# Mutating a minibinder against a homing nuclease

The target was a homing nuclease with this sequence: MKEMWLKLDNNYSVSNLGRVKSFLKNSGGNILKQSTDNYGYKRVGIKGQDGKWKIVQVHRLVAKLFCDGQFEGAVVNHLDEDKSNNNFLNLKWCTLKENNNYGTAIERMRNKKSQPIYSLNPINGEVTFYKSMTEAEKQGYHSGHISACCKGKQRTHKGLSWHKI

The starting binder was: MSFVELVEEFLREFFSGPLKEAEFEIEGEGGKKARISIRKSKDGKVERIKLSTSSVSEEEKRELLELVKRWFRKFLPEQ

Computed backbone of the complex, before any changes:
Amino acid sequence: MKEMWLKLDNNYSVSNLGRVKSFLKNSGGNILKQSTDNYGYKRVGIKGQDGKWKIVQVHRLVAKLFCDGQFEGAVVNHLDEDKSNNNFLNLKWCTLKENNNYGTAIERMRNKKSQPIYSLNPINGEVTFYKSMTEAEKQGYHSGHISACCKGKQRTHKGLSWHKI
Amino acid sequence: MSFVELVEEFLREFFSGPLKEAEFEIEGEGGKKARISIRKSKDGKVERIKLSTSSVSEEEKRELLELVKRWFRKFLPEQ
């Protein structure tokens, strides 16, 4: 993707790839070093029009200039869950609730349910292998209980012992 | 050939063939039996194997379990 620059103000430009350039020291500009806040977001120091320095989040600058859909109270979501990836195609204006639930909940659910497992019937010795907990759920079993069995926190679920492959 | 080896030949035949689902009952000497039910996806990856046995030794049960684990791992979908 070709890097494109838009002016933030007379002193700064922001790229579609998440870089910030300052023109305070020379007309050719200098790429600003970025730091990481306590929540994992990239940030830069910007000298405001009032002459005062402030710390701003890079993903918000990129979204402001390159992303449609900003509204009052909106936050910016990293669609791939990588807070260092400030490419504008990875950014979306959303509600705080949407941001907190997006992608992370889906990824956790998918990872949990993708684990291959098997059951043992202690009465008849029958063993059943499932490619995933999702496959076992199709047969009426509960993945939370299966996981507890695999971790040794529960002995059986629906009369079966459950094990990791 | 041993009973475990006989069961492996049926697994090899199923996974090399076109069937998506099958149930085998394999009988060996001394009334040994293994019943295997297998389902695989349209791309040949395993979804489920069910194994039950009768009249086999505890050592043979363990060997059969490890055999089925090995075949199951071989044909698991990529993550």

Every structure and outcome here was predicted by computation, not measured in a laboratory.

## Round 1: Glu47Lys, Leu51Lys and Pro77His

With these mutations, predicted binding was on par with the starting binder, which remained the working design. On the binder's third strand, positions 47 and 51 kept their backbone hydrogen bonds to target Lys131 and Val127. Lys47 removed a like-charge pairing with target Glu135, which formed a salt bridge with binder Arg48, while loop position 77 lost a glancing contact. These shifts brought no clear advantage.

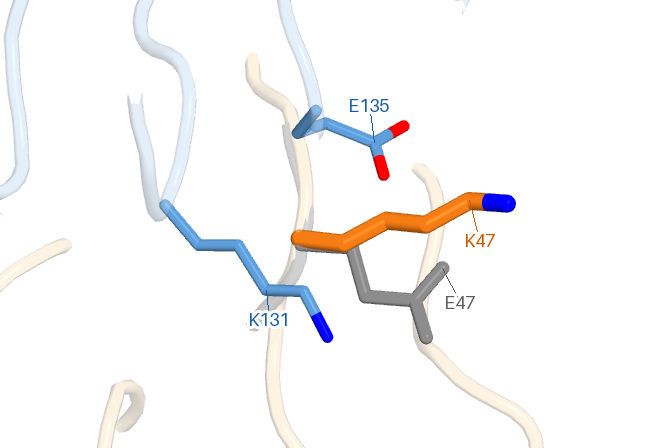
Glu47Lys, with the old side chain gray, the new one orange, and target Lys131 and Glu135 blue. Dashes in these pictures mark polar contacts in a single prediction; the text counts only contacts that most of the models share.

## Round 2: Lys69Glu and Phe72Met

The predicted outcome of this pair was a loss of affinity. On the binder's second helix, Lys69 had rested against target Tyr118 and Phe129, and Phe72 against target Phe129, Tyr130, Lys131 and Ile165. The variant could not be placed reliably, perhaps because methionine lacks a broad ring and glutamate suits an aromatic surface poorly.

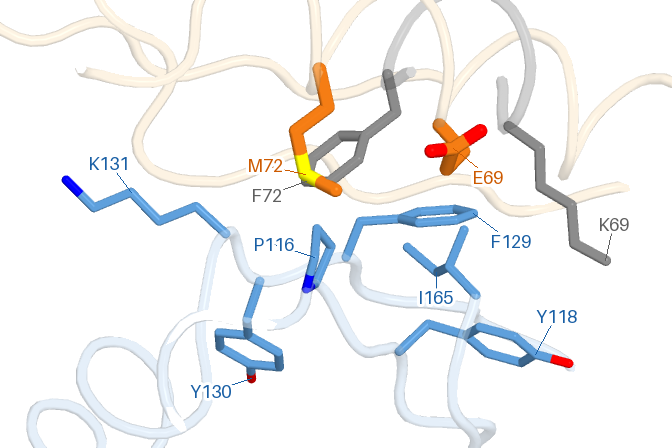
Phe72Met and Lys69Glu with target Tyr118, Phe129 and Ile165.

## Round 3: Ile49Phe, Val68Glu and Leu76Tyr

Taken together, these mutations appeared to disfavor binding in the prediction. Binder Ile49 and Val68 had met target Phe129 from strand and helix, while Leu76, in a binder loop, touched target Pro116 and Lys131. No dependable arrangement emerged. A charge beside Phe129, or crowding by the larger rings, may have been responsible.

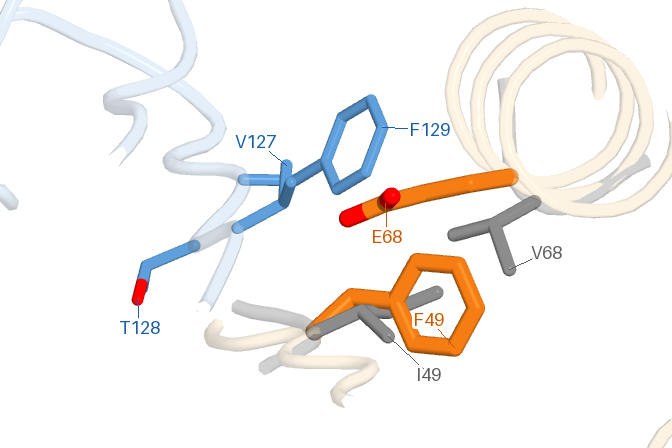
Ile49Phe and Val68Glu overlaid on the earlier pose, with target Val127, Thr128 and Phe129.

## Round 4: Glu47Tyr and Phe72Glu

For binding to the target, this pair was predicted to be detrimental. Both original side chains had touched target Lys131, and the new contacts were uncertain. Exchanging the binder's Phe72 ring for a carboxylate plausibly removed nonpolar cover from target Phe129 and Ile165.

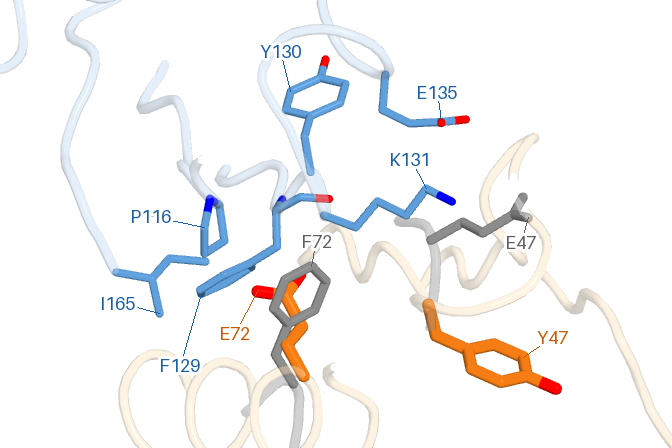
Phe72Glu and Glu47Tyr overlaid on the earlier pose, with target Phe129, Lys131 and Glu135.

## Round 5: Glu47Met, Leu65Met and Lys74Ile

For this variant, computed affinity stayed about level, and the working design was kept. On the binder's second helix, Leu65 had touched target Val127 and Phe129, whereas Lys74 had no lasting contact. Methionine would keep position 65 nonpolar and remove the charge at 47, but the variant's placement was too uncertain to confirm a comparable fit.

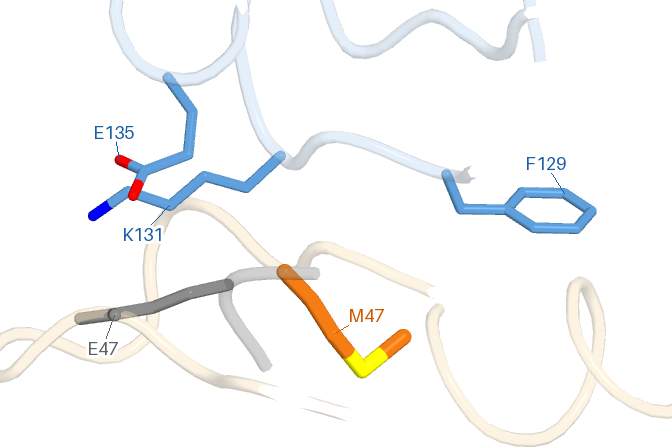
Glu47Met overlaid on the earlier pose, with target Phe129, Lys131 and Glu135.

## Round 6: Glu47Leu, Ile49Leu and Leu51Asn

Adding these mutations was predicted to make binding weaker. The original residues had formed a ladder of backbone hydrogen bonds with target Lys131, Phe129 and Val127. Side chains do not make those bonds, but they influence backbone shape, and asparagine is a poor strand former. With no reliable model of the complex, that explanation remained tentative.

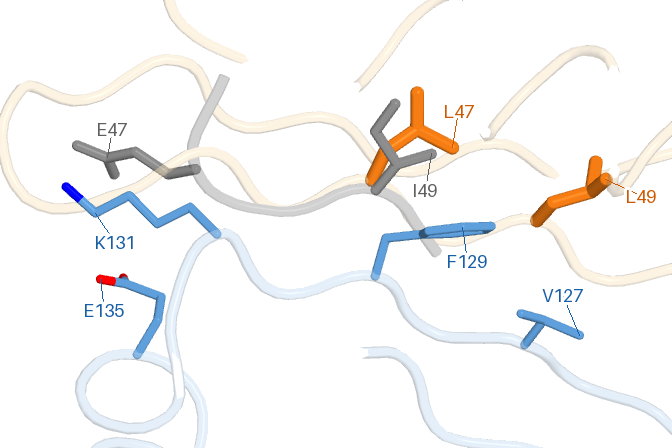
Glu47Leu and Ile49Leu overlaid on the earlier pose, with target Val127, Phe129 and Lys131.

## Round 7: Glu47Gln, Ile49Ser and Phe72Asp

This variant was modelled as a looser binder than the working design. Binder Ile49 and Phe72 had both pressed against target Phe129. Their replacements' contacts were unresolved, but small polar side chains would probably leave that ring poorly covered.

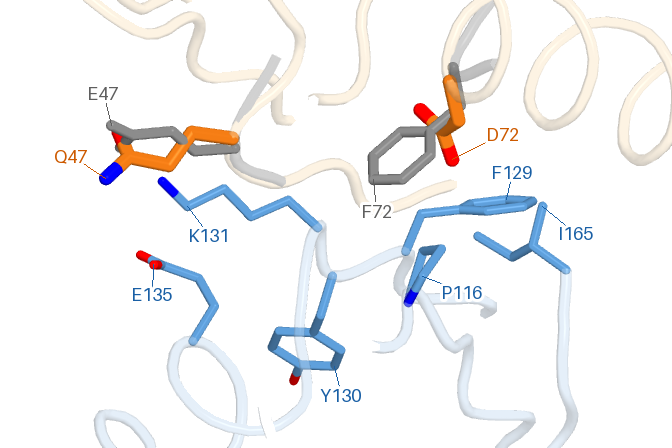
Phe72Asp and Glu47Gln overlaid on the earlier pose, with target Phe129, Lys131 and Glu135.

## Round 8: Lys50Leu, Leu51Arg and Ser52Lys

The prediction for these neighboring strand mutations was a loss of affinity. Binder Lys50 had lain against target Glu126 and Thr128, with binder Ser52 also touching Glu126 and Leu51 pairing with target Val127. Positive charges near a glutamate might seem attractive, but salt bridges need suitable geometry, and no trustworthy arrangement was found.

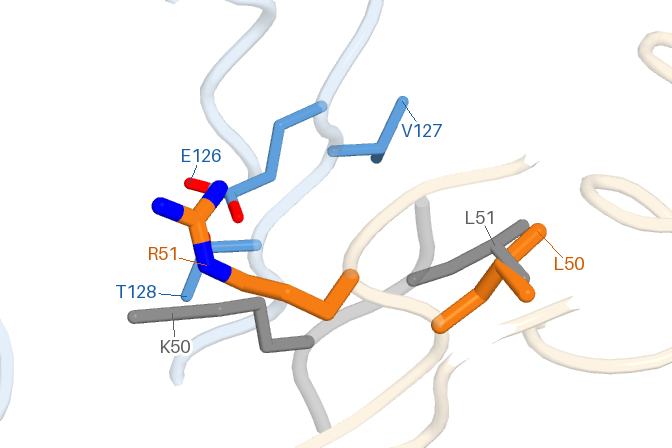
Leu51Arg and Lys50Leu overlaid on the earlier pose, with target Glu126, Val127 and Thr128.

## Round 9: Ile49Leu and Leu65Phe

Taken as a pair, these mutations were predicted to favor binding strongly, and both entered the working design. Binder Leu49 preserved the backbone hydrogen bond and packing with target Phe129. Binder Phe65 still touched target Val127 and Phe129 and now reached Tyr118, suggesting that its ring filled this nonpolar patch more completely.

Elsewhere, binder Arg48 gained a salt bridge to target Glu135 and contact with Gln139, while binder Lys50 left target Thr128. Neither mutation was tested alone, so neither could take sole credit.

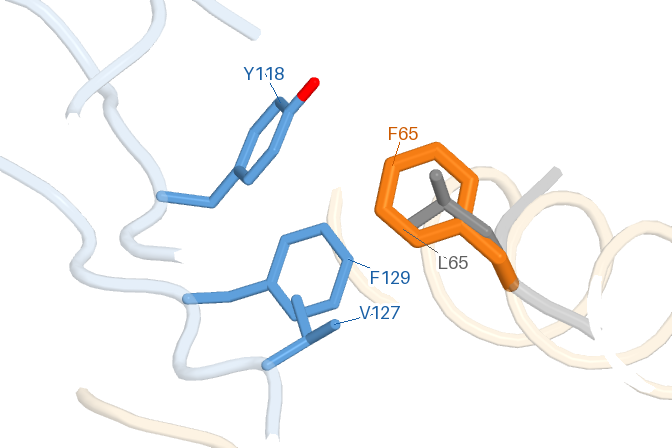
Leu65Phe with target Tyr118, Val127 and Phe129.

## Round 10: Ser52Arg, Phe72Leu and Leu76Gln

For predicted binding, this set was severely detrimental. In the new working design, Ser52 had hydrogen-bonded to target Glu126, while Phe72 and Leu76 covered the surface around target Lys131. The variant's position was unclear; a smaller side chain at 72 and a polar one at 76 may have eroded that cover.

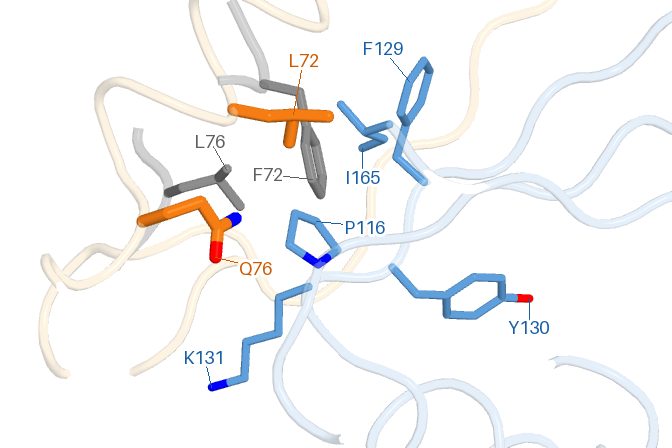
Phe72Leu and Leu76Gln with target Pro116, Phe129 and Lys131.

## Round 11: Phe24Lys, Glu25Lys and Asp43Lys

For this variant, computed affinity rose sharply, and all three lysines joined the working design. Positions 24 and 25 lay on the binder's first strand and 43 in a loop. None touched the target consistently before or after, so contacts did not explain the gain. The added positive charge or an effect on the binder's fold may have contributed.

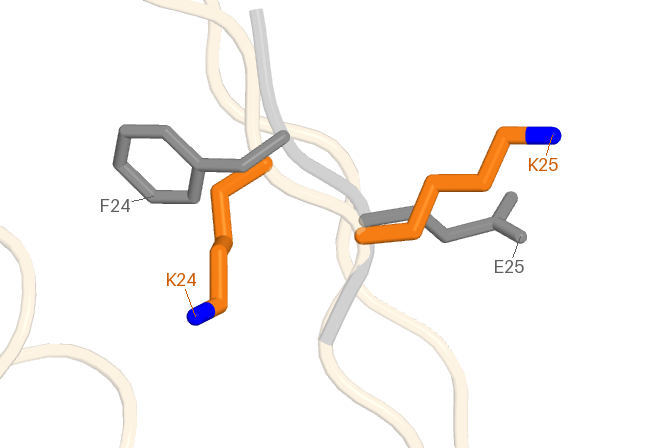
Phe24Lys and Glu25Lys, with no target residue near enough to draw.

## Round 12: Glu47Tyr, Arg48Asn and Lys69Trp

Adding these mutations was predicted to make binding much weaker. Binder Arg48 had spanned target Thr128, Tyr130 and Gln139, but the shorter asparagine reached only Tyr130. Binder Tyr47 gained packing with target Glu135, and binder Trp69 added contact with target Pro116 and a hydrogen bond to the target's Leu89 backbone.

However, binder Phe72 and Arg73 lost target Ile165, and binder Leu76 lost Pro116. The bulky tryptophan may have gained its contacts at its neighbors' expense.

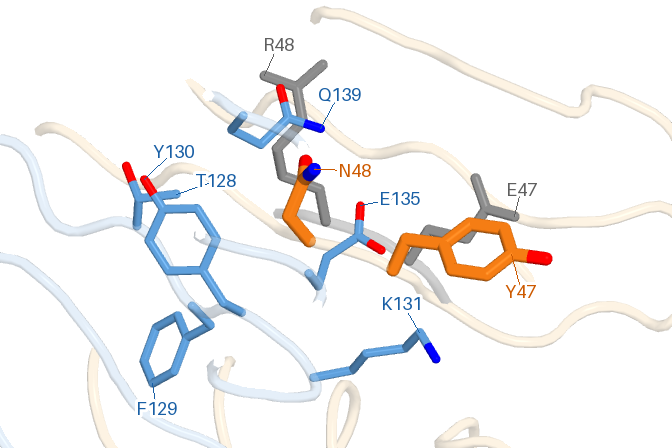
Arg48Asn and Glu47Tyr, with the old binder overlaid on the new pose beside target Thr128, Tyr130, Glu135 and Gln139.

## Round 13: Val68Ser, Phe72Asp and Arg73Ala

This variant was modelled as far looser in its binding than the working design. Together, the original helix residues had covered target Phe129 and Ile165. No reliable placement was obtained, but shortening all three and introducing a negative charge probably dismantled much of that packing face.

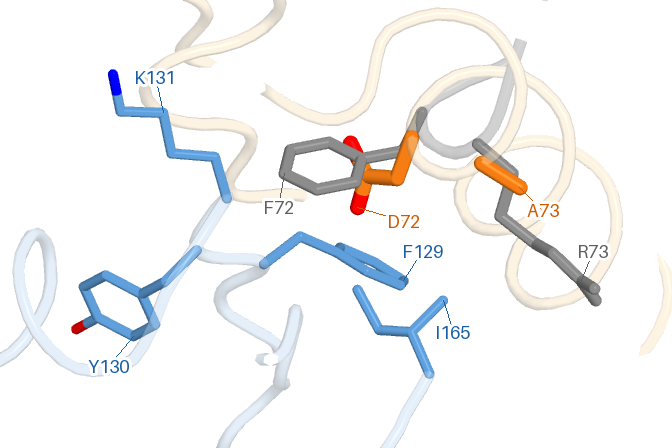
Phe72Asp and Arg73Ala overlaid on the earlier pose, with target Phe129 and Ile165.

## Round 14: Lys50Val, Leu51Met and Phe72Leu

The predicted outcome of these mutations was a large loss of affinity. Binder Val50 added contact with target Thr128, and Met51 kept its backbone bond. Binder Leu72, however, retained only target Phe129, losing Tyr130, Lys131 and Ile165. Binder Val46 and Leu76 now touched Phe129, while binder Glu47 lost its backbone bond to target Lys131. The Phe72 ring may therefore have helped support the strand pairing.

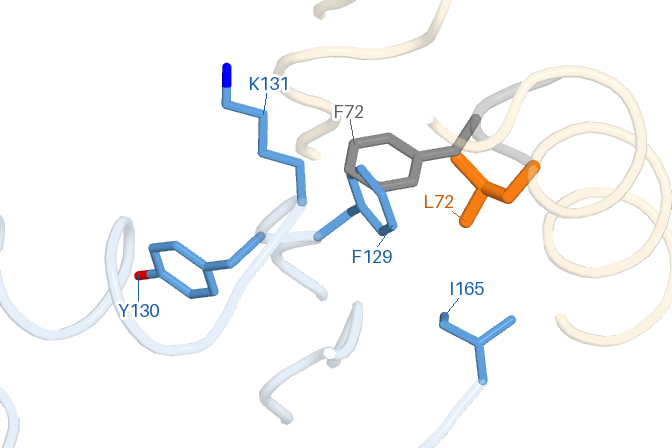
Phe72Leu with target Phe129, Tyr130, Lys131 and Ile165.

## Round 15: Glu47Tyr, Leu49Asp and Leu51Lys

Taken together, these strand mutations appeared to disfavor predicted binding strongly. The new contacts could not be established. Since Leu51Lys had been tolerated in round 1, a likelier cause was aspartate replacing the leucine against target Phe129, although Glu47Tyr could not be excluded.

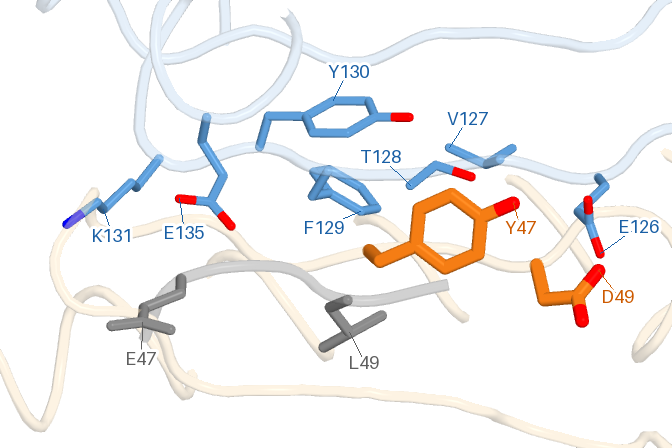
Glu47Tyr and Leu49Asp overlaid on the earlier pose, with target Phe129, Lys131 and Glu135.

## The final design: Phe24Lys, Glu25Lys, Asp43Lys, Ile49Leu and Leu65Phe

The best design combined the mutations of rounds 9 and 11. Its interface was confidently modelled, and its predicted binding was far better than at the start.

Its sequence was: MSFVELVEEFLREFFSGPLKEAEKKIEGEGGKKARISIRKSKKGKVERLKLSTSSVSEEEKRELFELVKRWFRKFLPEQ

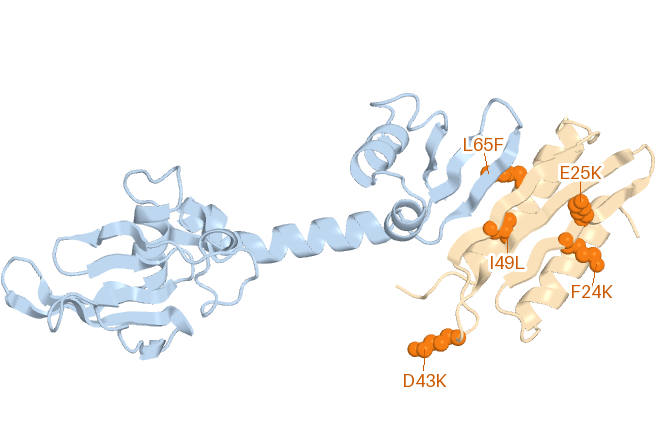
The final complex, with the target pale blue, the binder pale orange and the mutated side chains as orange spheres.

## What this target wants from a binder

The predictions favored a binder strand pairing through positions 47, 49 and 51 with the backbone of target Lys131, Phe129 and Val127. Around Phe129 they favored nonpolar binder side chains: leucine at 49 together with phenylalanine at 65, valine at 68 and phenylalanine at 72. At the edges, the best design retained the long side chains of Arg48, Lys50, Lys69 and Arg73, plus nonpolar Leu76. Lysines at 24, 25 and 43 were favored as a group, for reasons the contacts left open.

The predictions argued against polar or acidic residues at binder positions 49 and 68, and against replacing Phe72, even with leucine or methionine. Every variant with such a mutation fared worse, although each also carried other changes.